A nanobody against a CHC2-type zinc finger protein

The binder covered a largely helical surface of a zinc finger CHC2-type domain-containing protein, where leucines, an isoleucine and aromatic rings lay among charged side chains, with loops at the edges.

Target sequence: MRAYQFMEHNILVTISEYLNLTKRKKNYFGLCPFHYDKTPSFAVYPDRNMFHCFGCGAEGDSNDFIEKLCLLAWVRLRHTA

Starting nanobody: EVQLVESGGGLVQPGGSLRLSCAASGFTLSLYLMAWFRQAPGKEREGVSGIIAGIGPTYYADSVKGRFTISSDNAKNTVYLQMNSLRPEDTAVYYCARINPVGPDLNFDGGANYWGKGTLVTVSS

Backbone model:
Amino acid sequence: MRAYQFMEHNILVTISEYLNLTKRKKNYFGLCPFHYDKTPSFAVYPDRNMFHCFGCGAEGDSNDFIEKLCLLAWVRLRHTA
Amino acid sequence: EVQLVESGGGLVQPGGSLRLSCAASGFTLSLYLMAWFRQAPGKEREGVSGIIAGIGPTYYADSVKGRFTISSDNAKNTVYLQMNSLRPEDTAVYYCARINPVGPDLNFDGGANYWGKGTLVTVSS
């Protein structure tokens, strides 16, 4: 995991450190890390500096993404370690 | 090289307090999930508390909520665990960890989890 002192302003750079994304026109799509899904329902909108998952409804900016991701990691490790 | 060095463990009476420190080197603390885990003899390692340094959200196991406080000092690249109202069941080796929030199932280059060597906390009369 890399330092994120300036990533709160660039959602695409932030999320690309964690997820494989495929570009479709101006937007990017991938598998959501917050719920299990086979479909790339996780959308990243660089022009709006935000993400949105059509599968589970998770959305926010780069800080929200990191917060949600880290919460999930905490819950997984606390119960399954 | 990523290194995590825990300190501050020791012997303390029930009801007492200790402050654990985790000095990090080889990376900048900000925006990582930094966590304390503990392992008592004969038990599985369990999560105690976590913090997203830089953003500020904190997490606690139910068994320590209200008694333990996690914090960070980014200038010193250090995470702390303030443990108050200690009980004999808190006796364990406490480990500091840097946690990769994206698991290997996503086939993403997020790096490995990193663990310190631990510091022993004994709560006993």

Residues are numbered sequentially along each chain, without an antibody numbering scheme. All structures and binding outcomes here were computed, and none was measured. Initially, the nanobody's CDR2 lay along the target helix from N63 to W74, while CDR3 reached target Y18, P33 and L77. Each mutant was made from the running best and compared with it.

Under G103P, in CDR3, the predicted interface became stronger. The glycine had made no steady contact, whereas the proline rested against target P33. The pose shifted, bringing binder P104 onto target R76 and binder L106 onto target L31, while a few contacts elsewhere lapsed. Proline restricts the backbone and offers a small nonpolar ring, and either may have helped. This mutant became the running best.

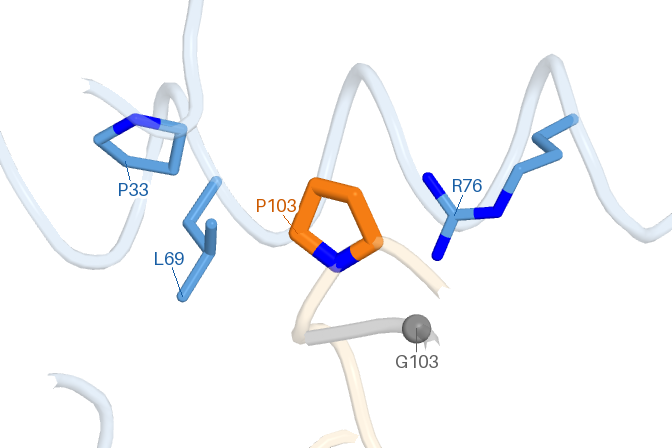
G103P near target P33, L69 and R76, with the old residue gray, the new one orange and the target's residues blue. Each close-up shows one of several predicted models, with close polar atoms joined by dashes; some don't hold up in repeat predictions, and the text doesn't count them.

With L106G, also in CDR3, the modelled hold on the target was about unchanged. The leucine had touched target L31 and P33, and glycine made no lasting contact. Binder N107 moved onto target L31, perhaps compensating. The running best stayed as it was.

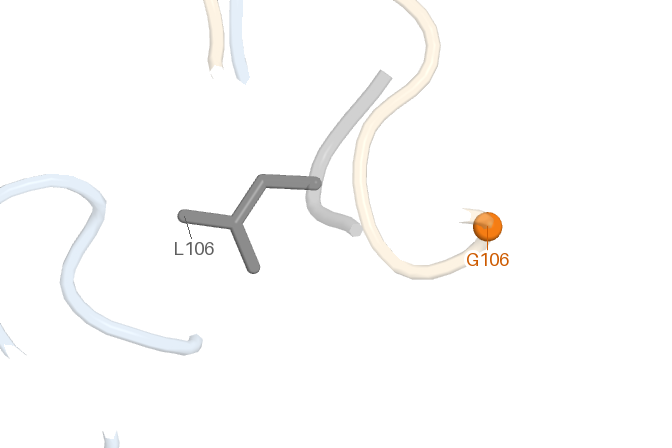
L106G, with no target residue near enough to draw.

Carrying L33D in CDR1 and Y59D in CDR2, the binder was predicted to attach far less firmly. Binder L33 had lain against target C70, and binder Y59 against target L71 and W74. The mutant could not be placed with confidence. Burying carboxylates against nonpolar groups is costly, a plausible explanation, though the pair's effects could not be separated.

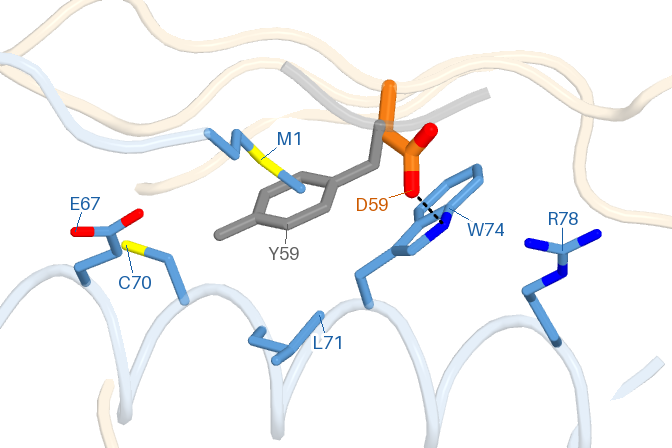
Y59D beside target E67, C70, L71, W74 and R78.

The mutant combining I55L in CDR2 with D109I in CDR3 was computed to engage the target more strongly. Leucine 55 kept the contact with target I66 and added N63. Aspartate 109 had only grazed target N20, whereas isoleucine settled against target Y18 and L19, nonpolar partners that suit it. Either mutation could have supplied the gain, and both were carried into the new running best.

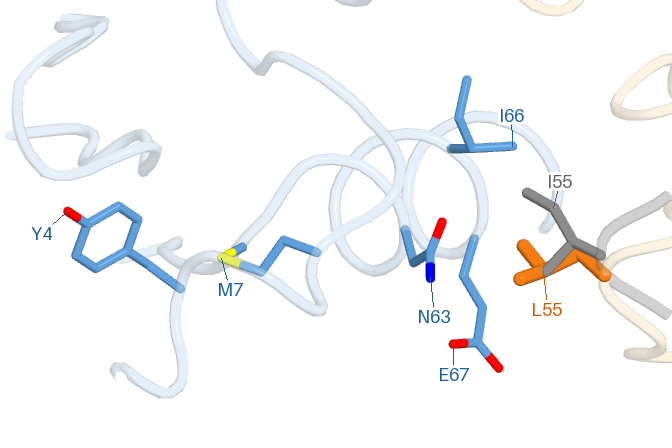
I55L among target Y4, M7, N63, I66 and E67.

Under P101I and L106G, both in CDR3, the predicted interface became much weaker. Isoleucine 101 retained the proline's contacts with target Y18, L69 and C70 and added A73, but the backbone hydrogen bond to target R76 disappeared. Glycine 106 let go of target L31 and P33, and in the shifted pose binder P103 and P104 lost their partners. Since L106G alone had been tolerated earlier, suspicion fell on P101I, which may have disturbed the loop's shape.

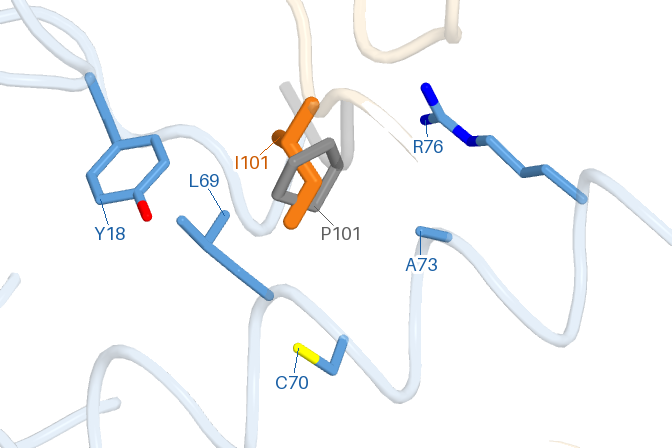
P101I with target Y18, L69, C70, A73 and R76.

With I52N, in CDR2, the modelled hold loosened greatly. Isoleucine had spanned target I66, E67 and C70, while asparagine reached only C70, and several CDR3 contacts also fell away. The polar amide probably could not reproduce the isoleucine's close fit against the helix.

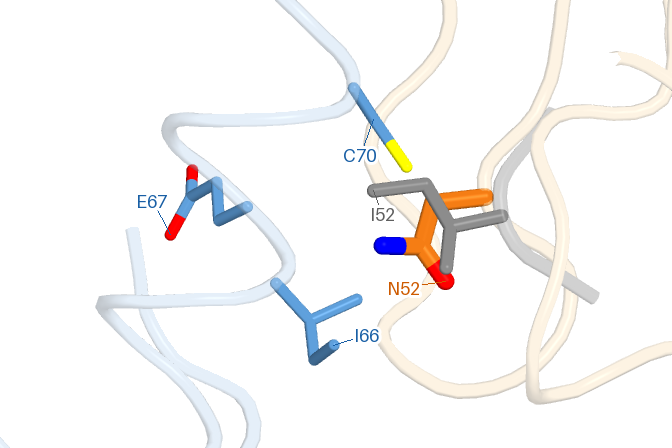
I52N facing target I66, E67 and C70.

Carrying L29P, in CDR1, the binder was expected to attach less firmly. Neither residue touched the target steadily, so direct contacts did not explain the loss. Neighbouring CDR1 residues gained contacts while binder I52 lost target I66, suggesting an indirect effect through loop shape.

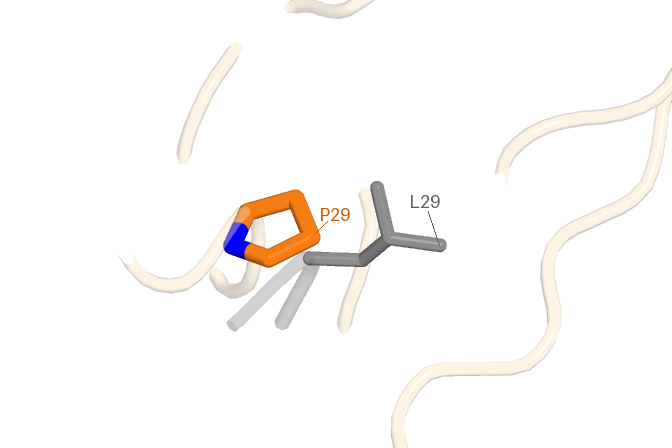
L29P, with no target residue within drawing range.

For S30G in CDR1 together with F108G in CDR3, predicted engagement faded. Position 30 had no stable partner before or after. The phenylalanine had leaned on target N20, whereas glycine only brushed target Y18. Binder I109 picked up N20 and a backbone hydrogen bond with Y18, apparently without making up for the missing ring.

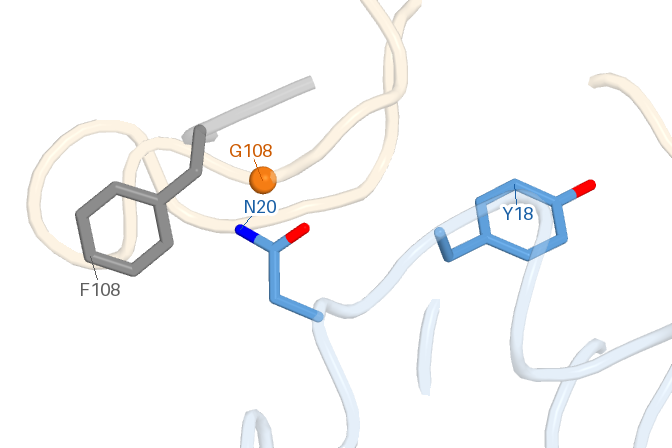
F108G near target Y18 and N20.

Under S30G and the CDR3 mutation V102I, the computed interface became neither clearly stronger nor weaker. Position 30 again stayed clear of the target. Valine 102 had touched target Y18, while isoleucine touched target L19 and made a backbone hydrogen bond to target R76. This looked like an even trade, and neither mutation was kept.

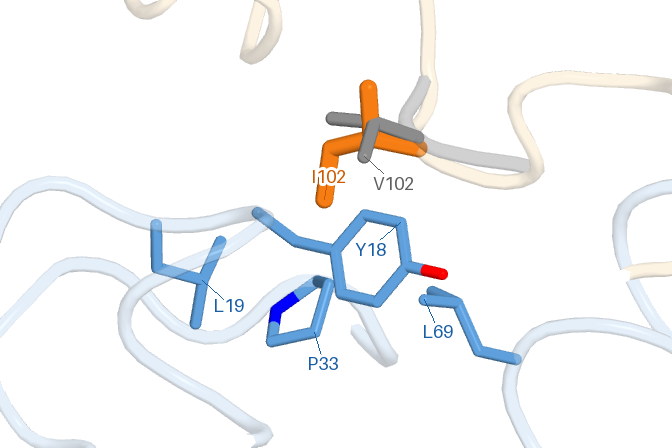
V102I with target Y18, L19, P33 and L69.

With L31I, in the binder's CDR1, the predicted hold loosened. Both side chains rested on target H9, although binder I52 lost target I66 in the mutant. Isoleucine branches closer to the backbone and may have sat less comfortably in the loop, but the contacts offered no clear explanation.

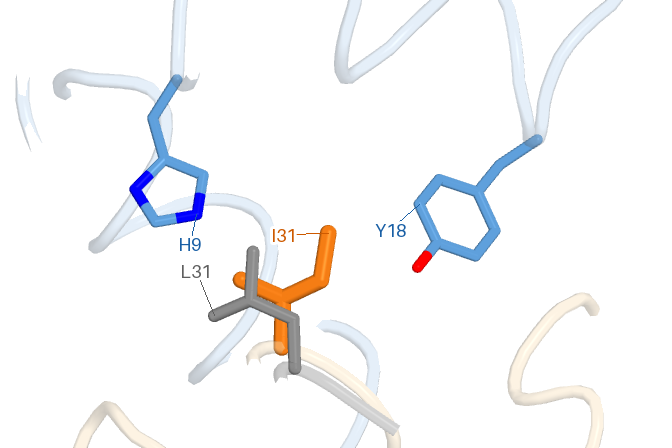
L31I beside target H9 and Y18.

Carrying both L31I and F108G, the binder was modelled as attaching less firmly. This time isoleucine 31 left target H9 for E17 and I66, with a backbone hydrogen bond to target Y18. Glycine 108 again lost target N20, and binder P103 and P104 came off target P33 and R76. The new contacts did not rescue two mutations that had each appeared in a weaker mutant.

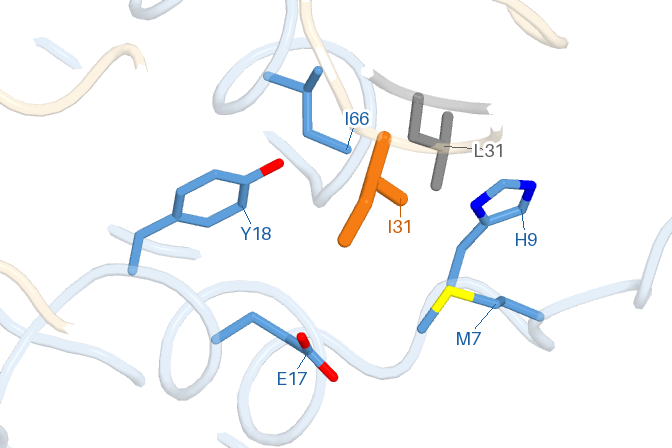
L31I among target M7, H9, E17, Y18 and I66.

For the mutant with I52R and P101Y, predicted engagement fell sharply. No reliable pose emerged to replace the contacts of binder I52 with target I66, E67 and C70, or of binder P101 with target Y18, L69, C70 and R76. Both replacements were bulkier, and arginine added charge, so either might have disrupted the fit around C70.

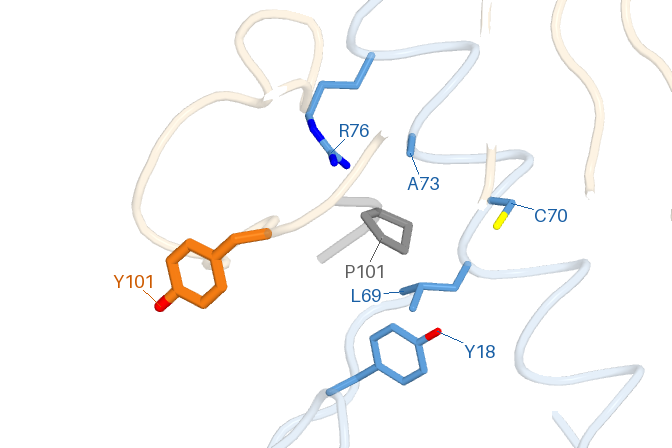
P101Y laid onto the earlier pose, with target Y18, L69, C70, A73 and R76.

Under L106G alone, now on the running best that included I55L and D109I, the predicted interface stayed about as strong. The leucine's contacts with target L31 and P33 vanished, and binder N107 again took up target L31. The mutation was not kept, but it reinforced the inference that P101I had driven the earlier pair's large loss.

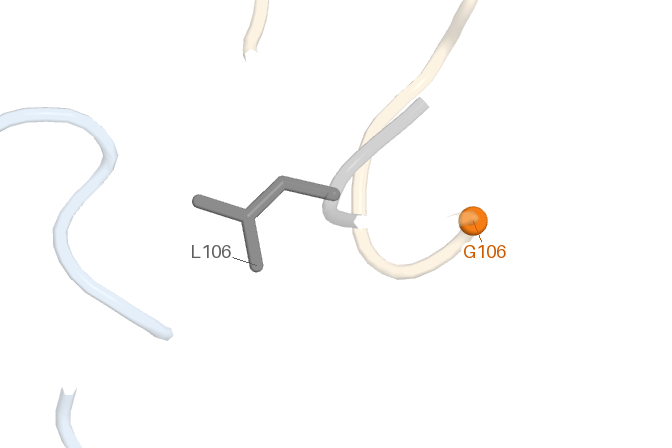
L106G in this background, with no target residue close enough to show.

With S30G alone, the modelled hold was essentially unchanged. Neither serine nor glycine made a steady contact, and the running best stood. This pointed to F108G as the costly mutation in their pairing, and suggested that V102I had been roughly neutral.

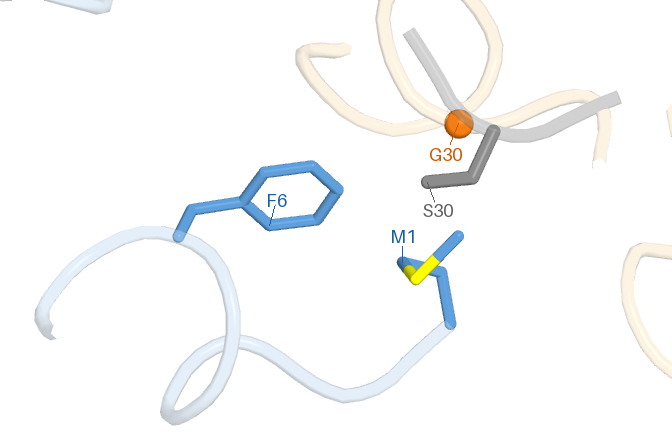
S30G with target M1 and F6.

Carrying P103L, the binder was predicted to attach much less firmly. Leucine turned from target P33 to R76, while binder P104 lost R76 and binder L106 lost target L31 and P33. Proline had now outperformed both glycine and a larger nonpolar residue, suggesting that its compact, constrained shape organized this stretch of CDR3.

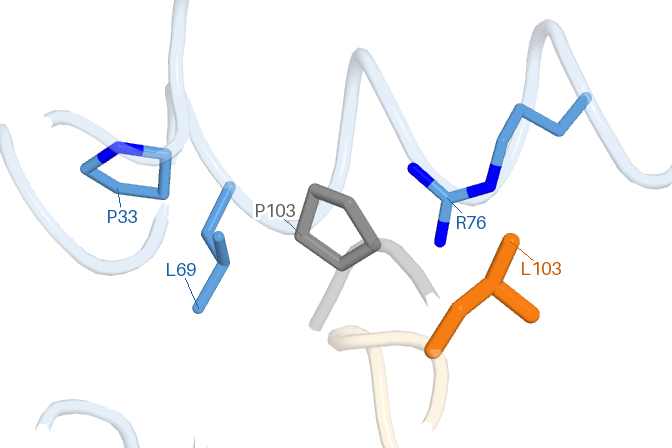
P103L near target P33, L69 and R76.

For L29S combined with I52L, computed engagement dropped steeply. Position 29 still had no steady target contact, and leucine 52 touched target I66, E67 and C70 just as isoleucine had, although binder L55 lost I66. The contacts hardly explained so large a loss. Serine may have removed internal support for CDR1, or position 52 may have needed isoleucine's exact shape.

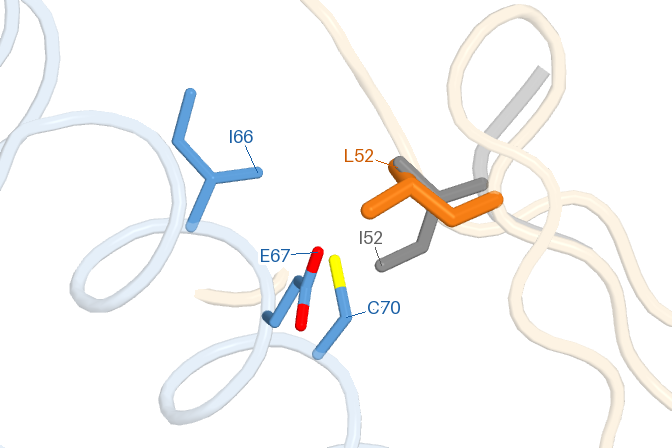
I52L against target I66, E67 and C70.

The best design overall carried G103P, I55L and D109I. It was predicted to bind far better than the starting nanobody, with moderate confidence in its modelled interface.

Final sequence: EVQLVESGGGLVQPGGSLRLSCAASGFTLSLYLMAWFRQAPGKEREGVSGIIAGLGPTYYADSVKGRFTISSDNAKNTVYLQMNSLRPEDTAVYYCARINPVPPDLNFIGGANYWGKGTLVTVSS

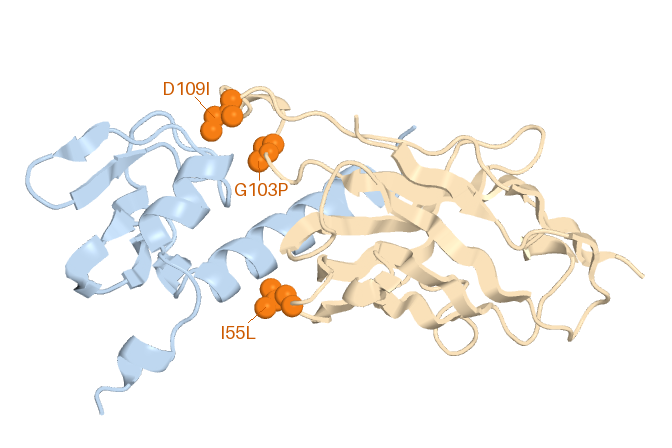
The final complex, with the target pale blue, the binder pale orange and the side chains at 55, 103 and 109 as orange spheres.

The predictions favored closely fitting nonpolar side chains along the target's I66 to W74 helix: isoleucine at binder position 52, with L33, L55 and Y59 around it, though those three were changed only in pairs. In CDR3 they favored proline at 101 against target Y18, L69 and C70, proline at 103 against target P33, and phenylalanine over glycine at 108. Isoleucine at 109, beside target Y18 and L19, shared its gain with L55. In CDR1, the leucines at 29 and 31 appeared worth keeping, while binder positions 30 and 106, and probably 102, tolerated the substitutions tried.

The changes to avoid, by these predictions, were polar or charged residues facing the helix's nonpolar patch and larger side chains in place of the prolines at 101 and 103. Even a swap between leucine and isoleucine could be costly, so shape seemed to matter alongside hydrophobicity.